# An antibody Fv against the small subunit of exodeoxyribonuclease 7

A lone tryptophan marked the site on this target, the small subunit of bacterial exodeoxyribonuclease 7. It sat on a helical face rich in charged and polar residues, near an N-terminal loop.

Target sequence: MPAKKLTFEKAVSRLEEIAEKLESGELPLEESLKIFKEGIELSRWCSQVLNQTESDIKKLVKLEGKKFKLEALDLEAEDEA

Starting Fv: VH: QVQLVQSGAEVKKPGSSVKVSCKASGGSLSDYVVSWVRQAPGQGLEWMGWITPKYEWVNYAQKFQGRVIITADESSNTAYMELNSLKSEDTAVYYCAKATPNFYFGVGDDGEEVEEIWGQGTMVTVSS VL: DIVLTQTPLSLPVSLGDQASISCRSSQSLLDNNGINFLHWYLQKPGQSPKLLIYKASNRASGVPDRFSGSGSGTDFTLKISRVEAEDLGVYFCSQTFNPNSITFGAGTKLELK

Predicted starting complex, target first:
Amino acid sequence: MPAKKLTFEKAVSRLEEIAEKLESGELPLEESLKIFKEGIELSRWCSQVLNQTESDIKKLVKLEGKKFKLEALDLEAEDEA
Amino acid sequence: QVQLVQSGAEVKKPGSSVKVSCKASGGSLSDYVVSWVRQAPGQGLEWMGWITPKYEWVNYAQKFQGRVIITADESSNTAYMELNSLKSEDTAVYYCAKATPNFYFGVGDDGEEVEEIWGQGTMVTVSS
Amino acid sequence: DIVLTQTPLSLPVSLGDQASISCRSSQSLLDNNGINFLHWYLQKPGQSPKLLIYKASNRASGVPDRFSGSGSGTDFTLKISRVEAEDLGVYFCSQTFNPNSITFGAGTKLELK
């Protein structure tokens, strides 16, 4: 059976499912421990995805700042005509 | 201590596929993340993807998305990497490596040890 | 992708020298918890890579204390206080800050003069 590609949406959906199963209190101990550990790993992975996303956003904000500065200079040059 | 033993060298034609195995001995792959990394002759290291064998979540480097399939069989303590549509530039040594999850997914850090071990490598040569 | 740039690419030494290798990242590898996701490996000729230092400064099990890592954010350094013959080989830095796009530096070859 092929492994499933992990995406942020699938990780969140699985975390919600894990929380619901653990809340029910109906799982045997061994199964509860297994899905709890899965939840920890998924939570850690999600956190790092968010850290990388924050870094990507910071790069975009910095680039837009440089772009705005260049556009302001162009507007000053055009006013000369 | 745990060792990772990979399948033997392979010679393949362009357009074919290869499947490399990686078996852990002296310990279990459960509770670890297994990565695949390749190294072309005289070149650096290139990550291909990882799998969590117990939960069967996988992710792939964008370069290999659509050509690589990483799987694991927890009962045989073996991970696999299959690379399809081989080209001459896929000639490389292919490594598996296993690590504790906190090496890859590192919010946490609870002062536990990080462990990371590599297999011996499998040479795959793609030529006509 | 996060690009890691190592300098120098070749480092000739005599046994007993101190050696220093730099790795620079195209973006910060420091997370919100103060952890740097930068690691160092040694690959000896004919062998697979072996983890030396993880998360910038932590020695992996069995690694001698003559190896040390330092740095944060974008600039990292591996130092060997007294090079021994078993230390010769290629050193790589690697980042796992993006767990879906792991990358490596091009390597630094530590070799005898």

All structures and binding effects here were computed, and only experiment could confirm them. Binder residues carry the prefix H: or L: for the heavy or light chain, target residues have none, and numbering is sequential along each chain. Each variant was built from, and compared with, the best design so far, called the incumbent.

## The loops around the Trp45 helix

The first variant swapped H:proline 101 to histidine and L:aspartate 31 to asparagine. Predicted affinity increased, and both swaps were carried forward. H:His101 lay against Glu41 as the proline had, while L:Asn31 only grazed Asn51, like the aspartate. Histidine may be a better neighbour for a carboxylate, but these largely unchanged contacts did not reveal which swap helped.

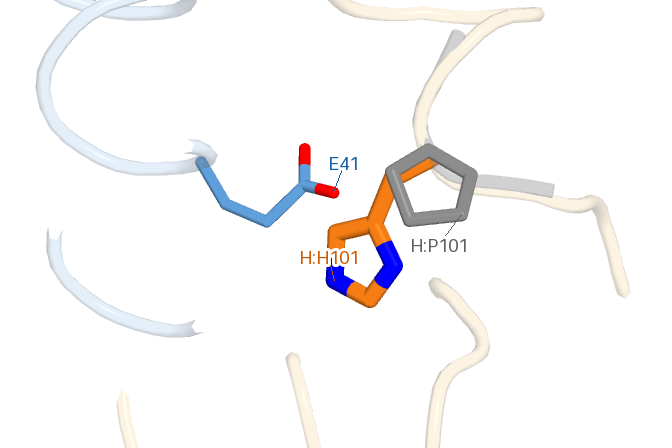
H:proline 101 to histidine beside Glu41, with the old side chain in gray, the new one in orange and target residues in blue. Dashes in these pictures mark polar contacts in a single prediction; some don't hold up in repeat predictions, and the text doesn't count them.

Swapping L:glutamine 27 to histidine and L:asparagine 98 to tyrosine was predicted to be severely damaging. L:Gln27 had hydrogen-bonded to Gln52, Ser55 and Lys59, and L:Asn98 had rested against Gln52. The variant could not be placed reliably, so its contacts were unknown. Rigid rings may fit this polar patch less well than amides.

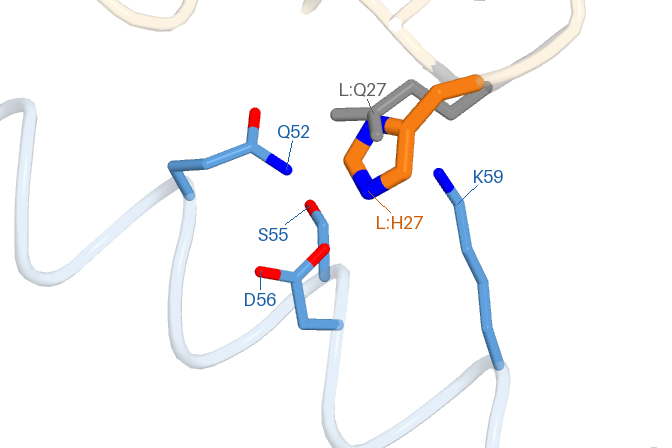
L:glutamine 27 to histidine, overlaid on the earlier pose near Gln52, Ser55, Asp56 and Lys59.

## CDR-H2 and the target's N-terminal region

The combination of H:valine 58 to tryptophan and H:tyrosine 104 to asparagine was predicted to be beneficial and became the incumbent. The valine had touched Ala3 and paired its backbone with those of Lys4 and Leu6. Tryptophan kept that pairing, spread across Ala3, Lys4 and Lys5, and added a hydrogen bond to the Ala3 backbone. Neither residue at H:104 made a lasting contact here, so the broad indole was the likelier contributor, although it was not tested alone.

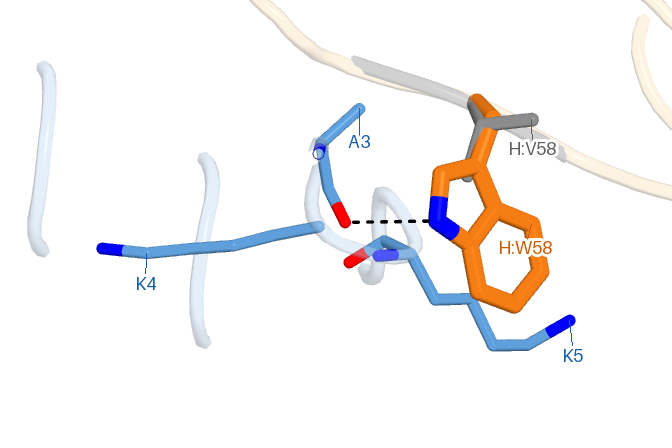
H:valine 58 to tryptophan alongside Ala3, Lys4 and Lys5.

With H:tyrosine 55 to leucine and H:tryptophan 57 to arginine, predicted affinity decreased sharply, and no dependable pose emerged. H:Tyr55 had leaned on Lys37 and Glu38. H:Trp57 had hydrogen-bonded to Glu38 while contacting Lys4, Lys5, Leu6, Lys10, Arg14 and Leu42. Arginine would plausibly cover the leucines poorly and be repelled by the basic residues, though the H:55 swap may have shared the blame.

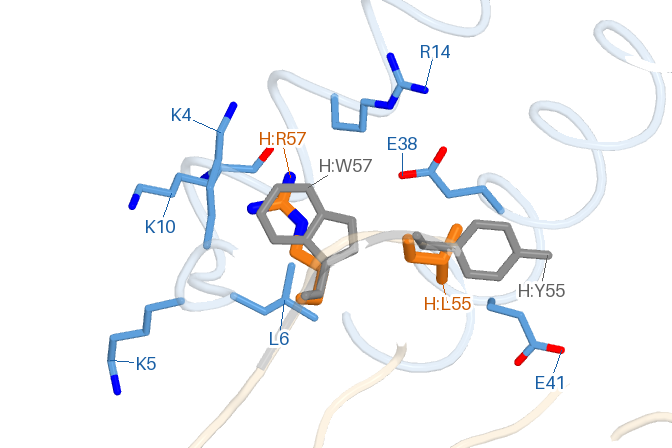
H:tryptophan 57 to arginine and H:tyrosine 55 to leucine, overlaid on the earlier pose near Leu6, Lys10, Arg14 and Glu38.

Changing H:lysine 54 to tyrosine and H:tyrosine 55 to histidine was predicted to be neutral, so the incumbent stayed. H:Tyr54 gave up the lysine's contact with Lys34. H:His55 left Lys37, met Arg14 and hydrogen-bonded to Glu38, while H:Trp57 lost its own bond to Glu38 and its contacts with Lys4 and Lys5. Gains and losses may have cancelled.

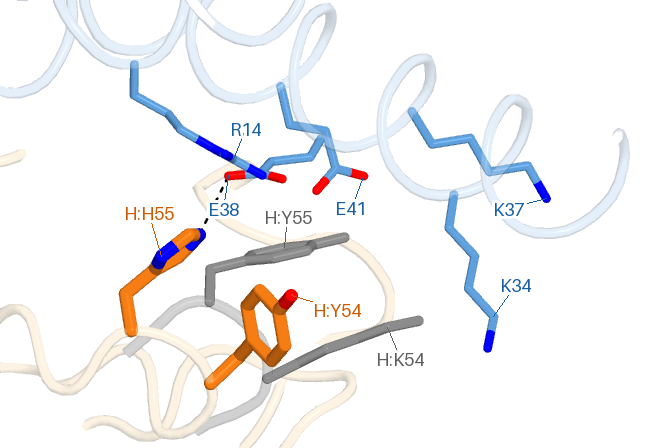
H:tyrosine 55 to histidine and H:lysine 54 to tyrosine near Arg14, Lys34, Lys37 and Glu38.

## The edges of the interface

On its own, L:glutamine 27 to phenylalanine was predicted to weaken binding greatly. The ring merely brushed Ser55, Asp56 and Lys59, and the glutamine's hydrogen bonds were gone. New contacts elsewhere, to Gln48 and Asn51, did not compensate. A flexible amide that both donates and accepts hydrogen bonds apparently suited this spot, consistent with the earlier histidine variant.

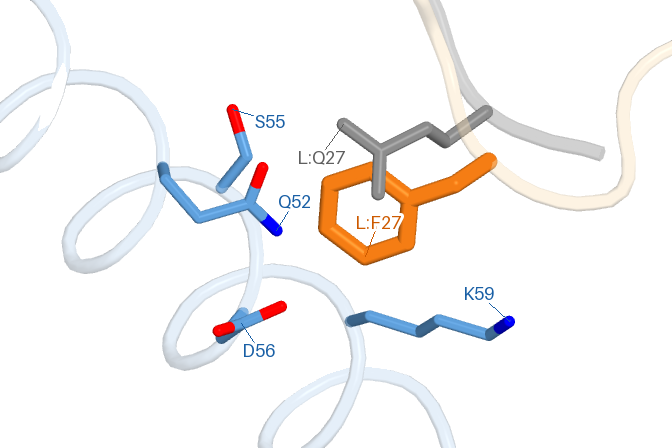
L:glutamine 27 to phenylalanine facing Gln52, Ser55, Asp56 and Lys59.

The single swap of H:glutamate 56 to lysine was predicted to strengthen binding and was kept. Both residues touched Ala3 and made a backbone hydrogen bond with Lys4. Farther away, H:Asp109 gained a salt bridge to Arg44, and L:Asn100 lost its hold on Trp45. The local contacts did not explain the improvement, nor did simple charge pairing, since this loop of the target was itself basic.

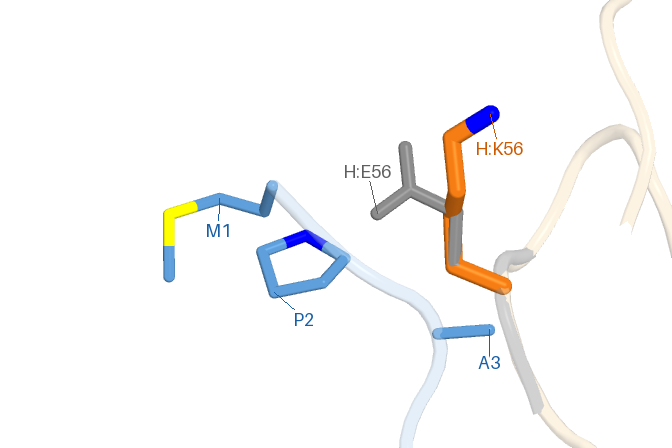
H:glutamate 56 to lysine beside Met1, Pro2 and Ala3.

Predicted affinity was essentially unchanged by H:lysine 54 to isoleucine together with L:asparagine 32 to arginine, and neither was adopted. Isoleucine preserved the contact with Lys34. Arginine formed a salt bridge with Glu54 in place of the asparagine's hydrogen bonds to Asn51 and Glu54, which may have been an even trade.

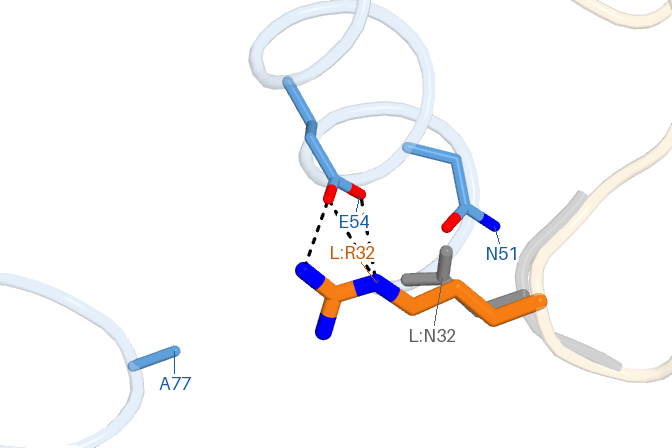
L:asparagine 32 to arginine near Asn51, Glu54 and Ala77.

Pairing H:lysine 54 to isoleucine with H:asparagine 104 to tyrosine was predicted to be deleterious. Isoleucine again met Lys34, and neither residue at H:104 engaged the target steadily. However, the salt bridge from H:Asp109 to Arg44 disappeared, as did the bond from L:Gln27 to Ser55. Any cost therefore seemed indirect and could not be assigned to either swap.

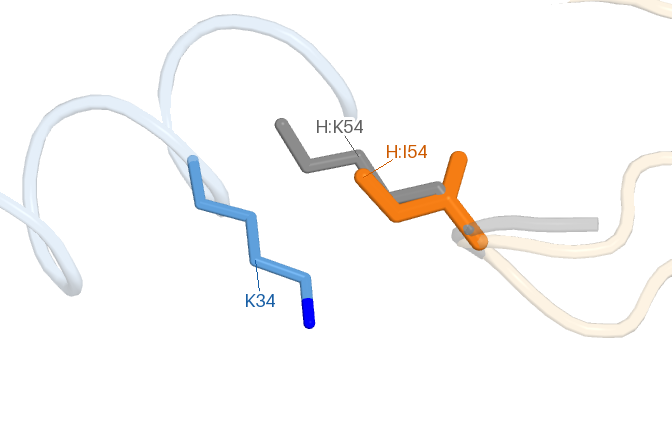
H:lysine 54 to isoleucine next to Lys34.

A variant carrying H:valine 33 to threonine and L:asparagine 32 to arginine was predicted to be neutral and was set aside. H:33 made no persistent contact with either side chain. L:Arg32 again traded hydrogen bonds for a salt bridge to Glu54, and H:Gln65 picked up a bond to Lys5. Exposed salt bridges often yield little, because both charges must shed water.

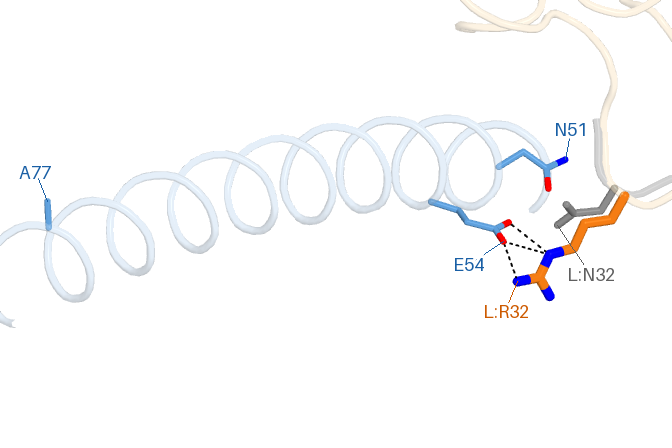
L:asparagine 32 to arginine, shown with Asn51, Glu54 and Ala77.

When H:valine 33 to threonine accompanied H:asparagine 104 to tyrosine, the pair was predicted to be tolerated, without displacing the incumbent. The threonine stayed clear of the target and the tyrosine only skimmed Trp45. Tyrosine at H:104 was thus not costly in every setting, which fitted the idea that H:Trp58 had supplied the earlier gain.

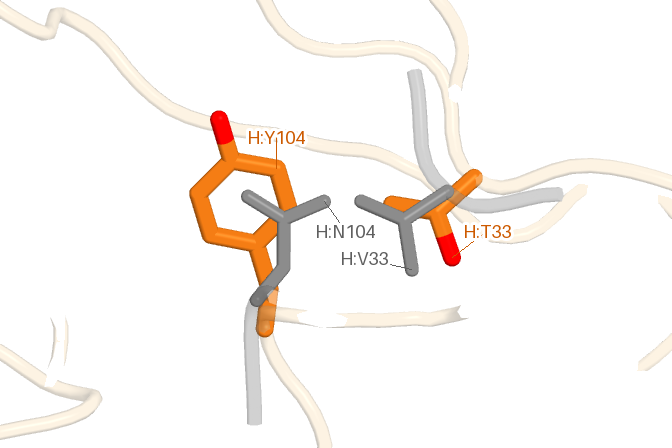
H:asparagine 104 to tyrosine and H:valine 33 to threonine, with no target residue near enough to be drawn.

## Heavy-chain contacts at Lys4 and Trp45

Introducing H:tryptophan 58 to glutamate and H:phenylalanine 105 to arginine brought a large decrease in predicted affinity. The binder shifted, and neither new residue held a contact. Lost were the tryptophan's grip on Ala3 through Leu6, the phenylalanine's contacts with Glu41 and Trp45, and the salt bridge to Arg44. Charged side chains probably could not replace the flat rings, though their separate effects were unresolved.

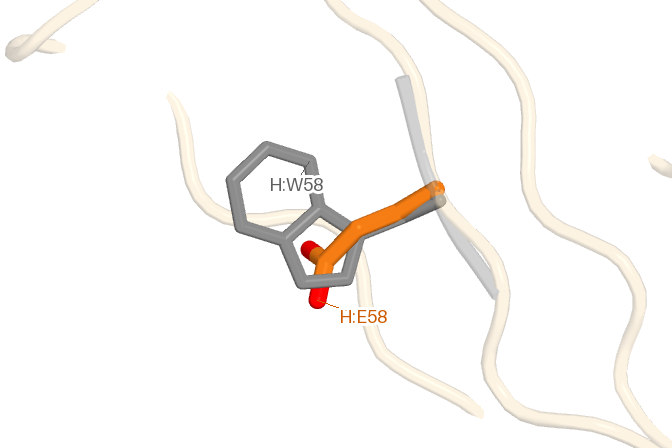
H:tryptophan 58 to glutamate, with the old binder overlaid on the new pose and no target residue within drawing range.

Alone, H:phenylalanine 105 to tyrosine was predicted to be neutral and was not retained. The tyrosine no longer sat steadily against Glu41 or Trp45. Those contacts therefore appeared dispensable, at least while the residue remained aromatic.

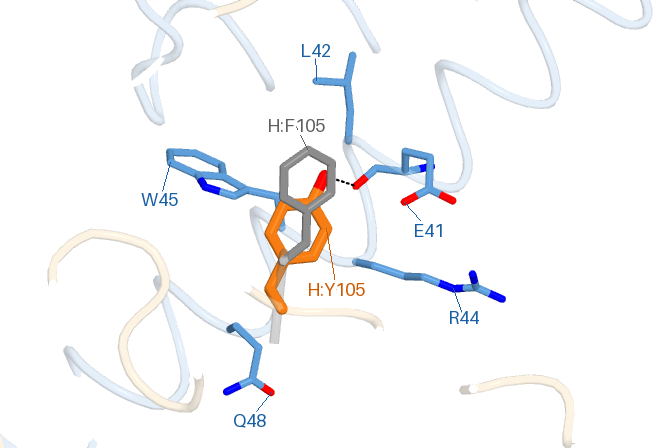
H:phenylalanine 105 to tyrosine near Glu41, Arg44, Trp45 and Gln48.

Together, H:tryptophan 58 to alanine and L:asparagine 31 to aspartate were predicted to be highly deleterious. Alanine kept the backbone pairing with Lys4 and Leu6 but lost all of the indole's contacts. In the incumbent, L:Asn31 had come to hydrogen-bond with Gln48, whereas aspartate only grazed Asn51. Either loss could have mattered, and the backbone pairing was not enough to offset them.

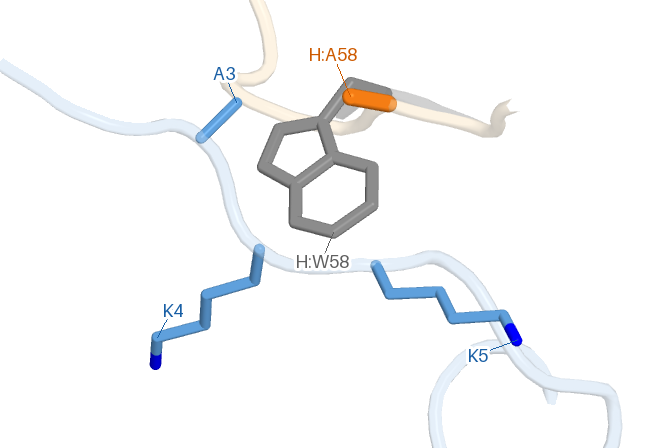
H:tryptophan 58 to alanine beside Ala3, Lys4 and Lys5.

## CDR-L3 against Trp45 and Gln48

Swapping L:proline 99 to aspartate was predicted to weaken binding markedly. The proline had nestled against Trp45 and Gln48, and aspartate replaced that packing with a hydrogen bond to Trp45. L:Gln27 also lost its bonds to Gln52 and Ser55, and H:Trp58 its bond to Ala3. A charge against the indole, in a less constrained loop, may have unsettled the wider interface.

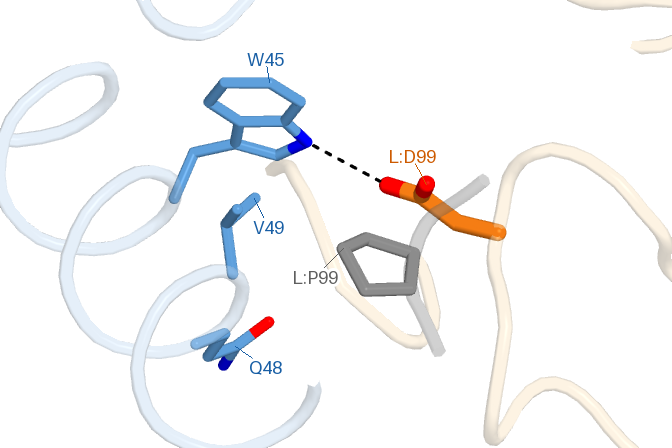
L:proline 99 to aspartate facing Trp45, Gln48 and Val49.

With L:proline 99 to leucine, predicted affinity also decreased, though less steeply. Leucine retained contact with Trp45 and Gln48, and H:Asn59 gained a bond to the Leu6 backbone, but the Arg44 salt bridge and the bond from L:Asn31 to Gln48 were lost. The two swaps here suggested that nonpolar character helped, and that proline's compact shape or rigidity mattered too.

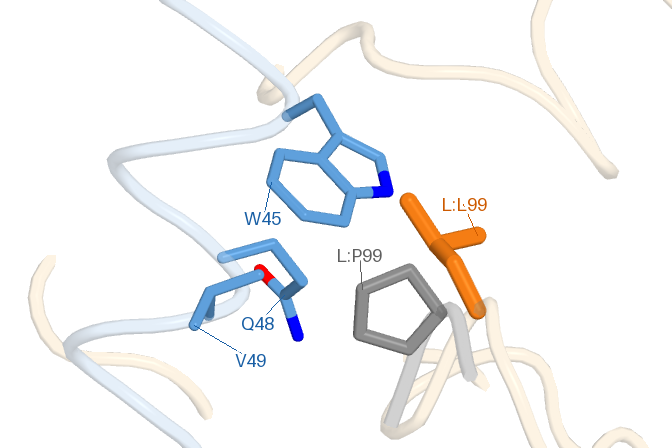
L:proline 99 to leucine facing Trp45, Gln48 and Val49.

## The complex as a whole

The best design was the incumbent carrying H:Lys56, H:Trp58, H:His101, H:Asn104 and L:Asn31. Its predicted binding was far better than that of the starting Fv, and its interface was modelled with confidence.

Final Fv: VH: QVQLVQSGAEVKKPGSSVKVSCKASGGSLSDYVVSWVRQAPGQGLEWMGWITPKYKWWNYAQKFQGRVIITADESSNTAYMELNSLKSEDTAVYYCAKATHNFNFGVGDDGEEVEEIWGQGTMVTVSS VL: DIVLTQTPLSLPVSLGDQASISCRSSQSLLNNNGINFLHWYLQKPGQSPKLLIYKASNRASGVPDRFSGSGSGTDFTLKISRVEAEDLGVYFCSQTFNPNSITFGAGTKLELK

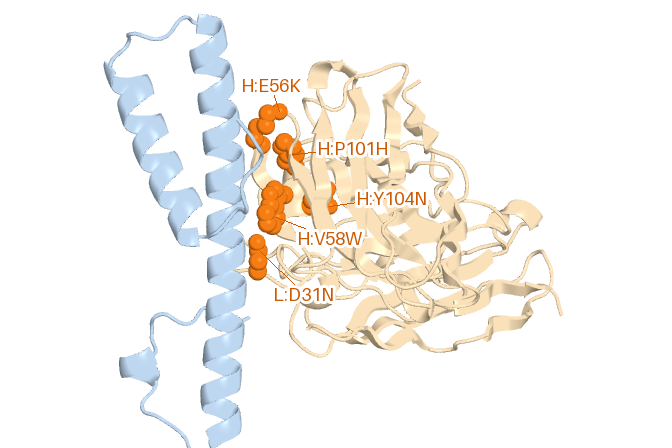
The whole complex, with the target in pale blue, the binder in pale orange and side chains that differ from the start as orange spheres.

## What this target wants from a binder

At the target's N-terminal loop, the predictions favored backbone pairing with Lys4 and Leu6, backed by broad aromatic side chains. H:Trp58 covered Ala3 to Lys5, while H:Trp57 reached Leu6, Leu42 and Glu38. Variants that put a small or charged residue in place of either fared badly, though always with a second swap present. Next door, lysine was preferred to glutamate at H:56.

On the helical face, the predictions favored a compact, nonpolar proline at L:99 against Trp45 and Gln48, and a hydrogen-bonding glutamine at L:27 for Gln52, Ser55 and Lys59. Single swaps supported both preferences, and argued against aspartate or leucine at L:99 and phenylalanine at L:27. There was less direct support for H:His101 beside Glu41, L:Asn31 at Gln48 and the salt bridge from H:Asp109 to Arg44.

H:105 accepted either phenylalanine or tyrosine, and nothing tried at H:33, H:54 or L:32 improved on the incumbent. Above all, the predictions favored keeping close packing and existing hydrogen bonds over trading them for new charges.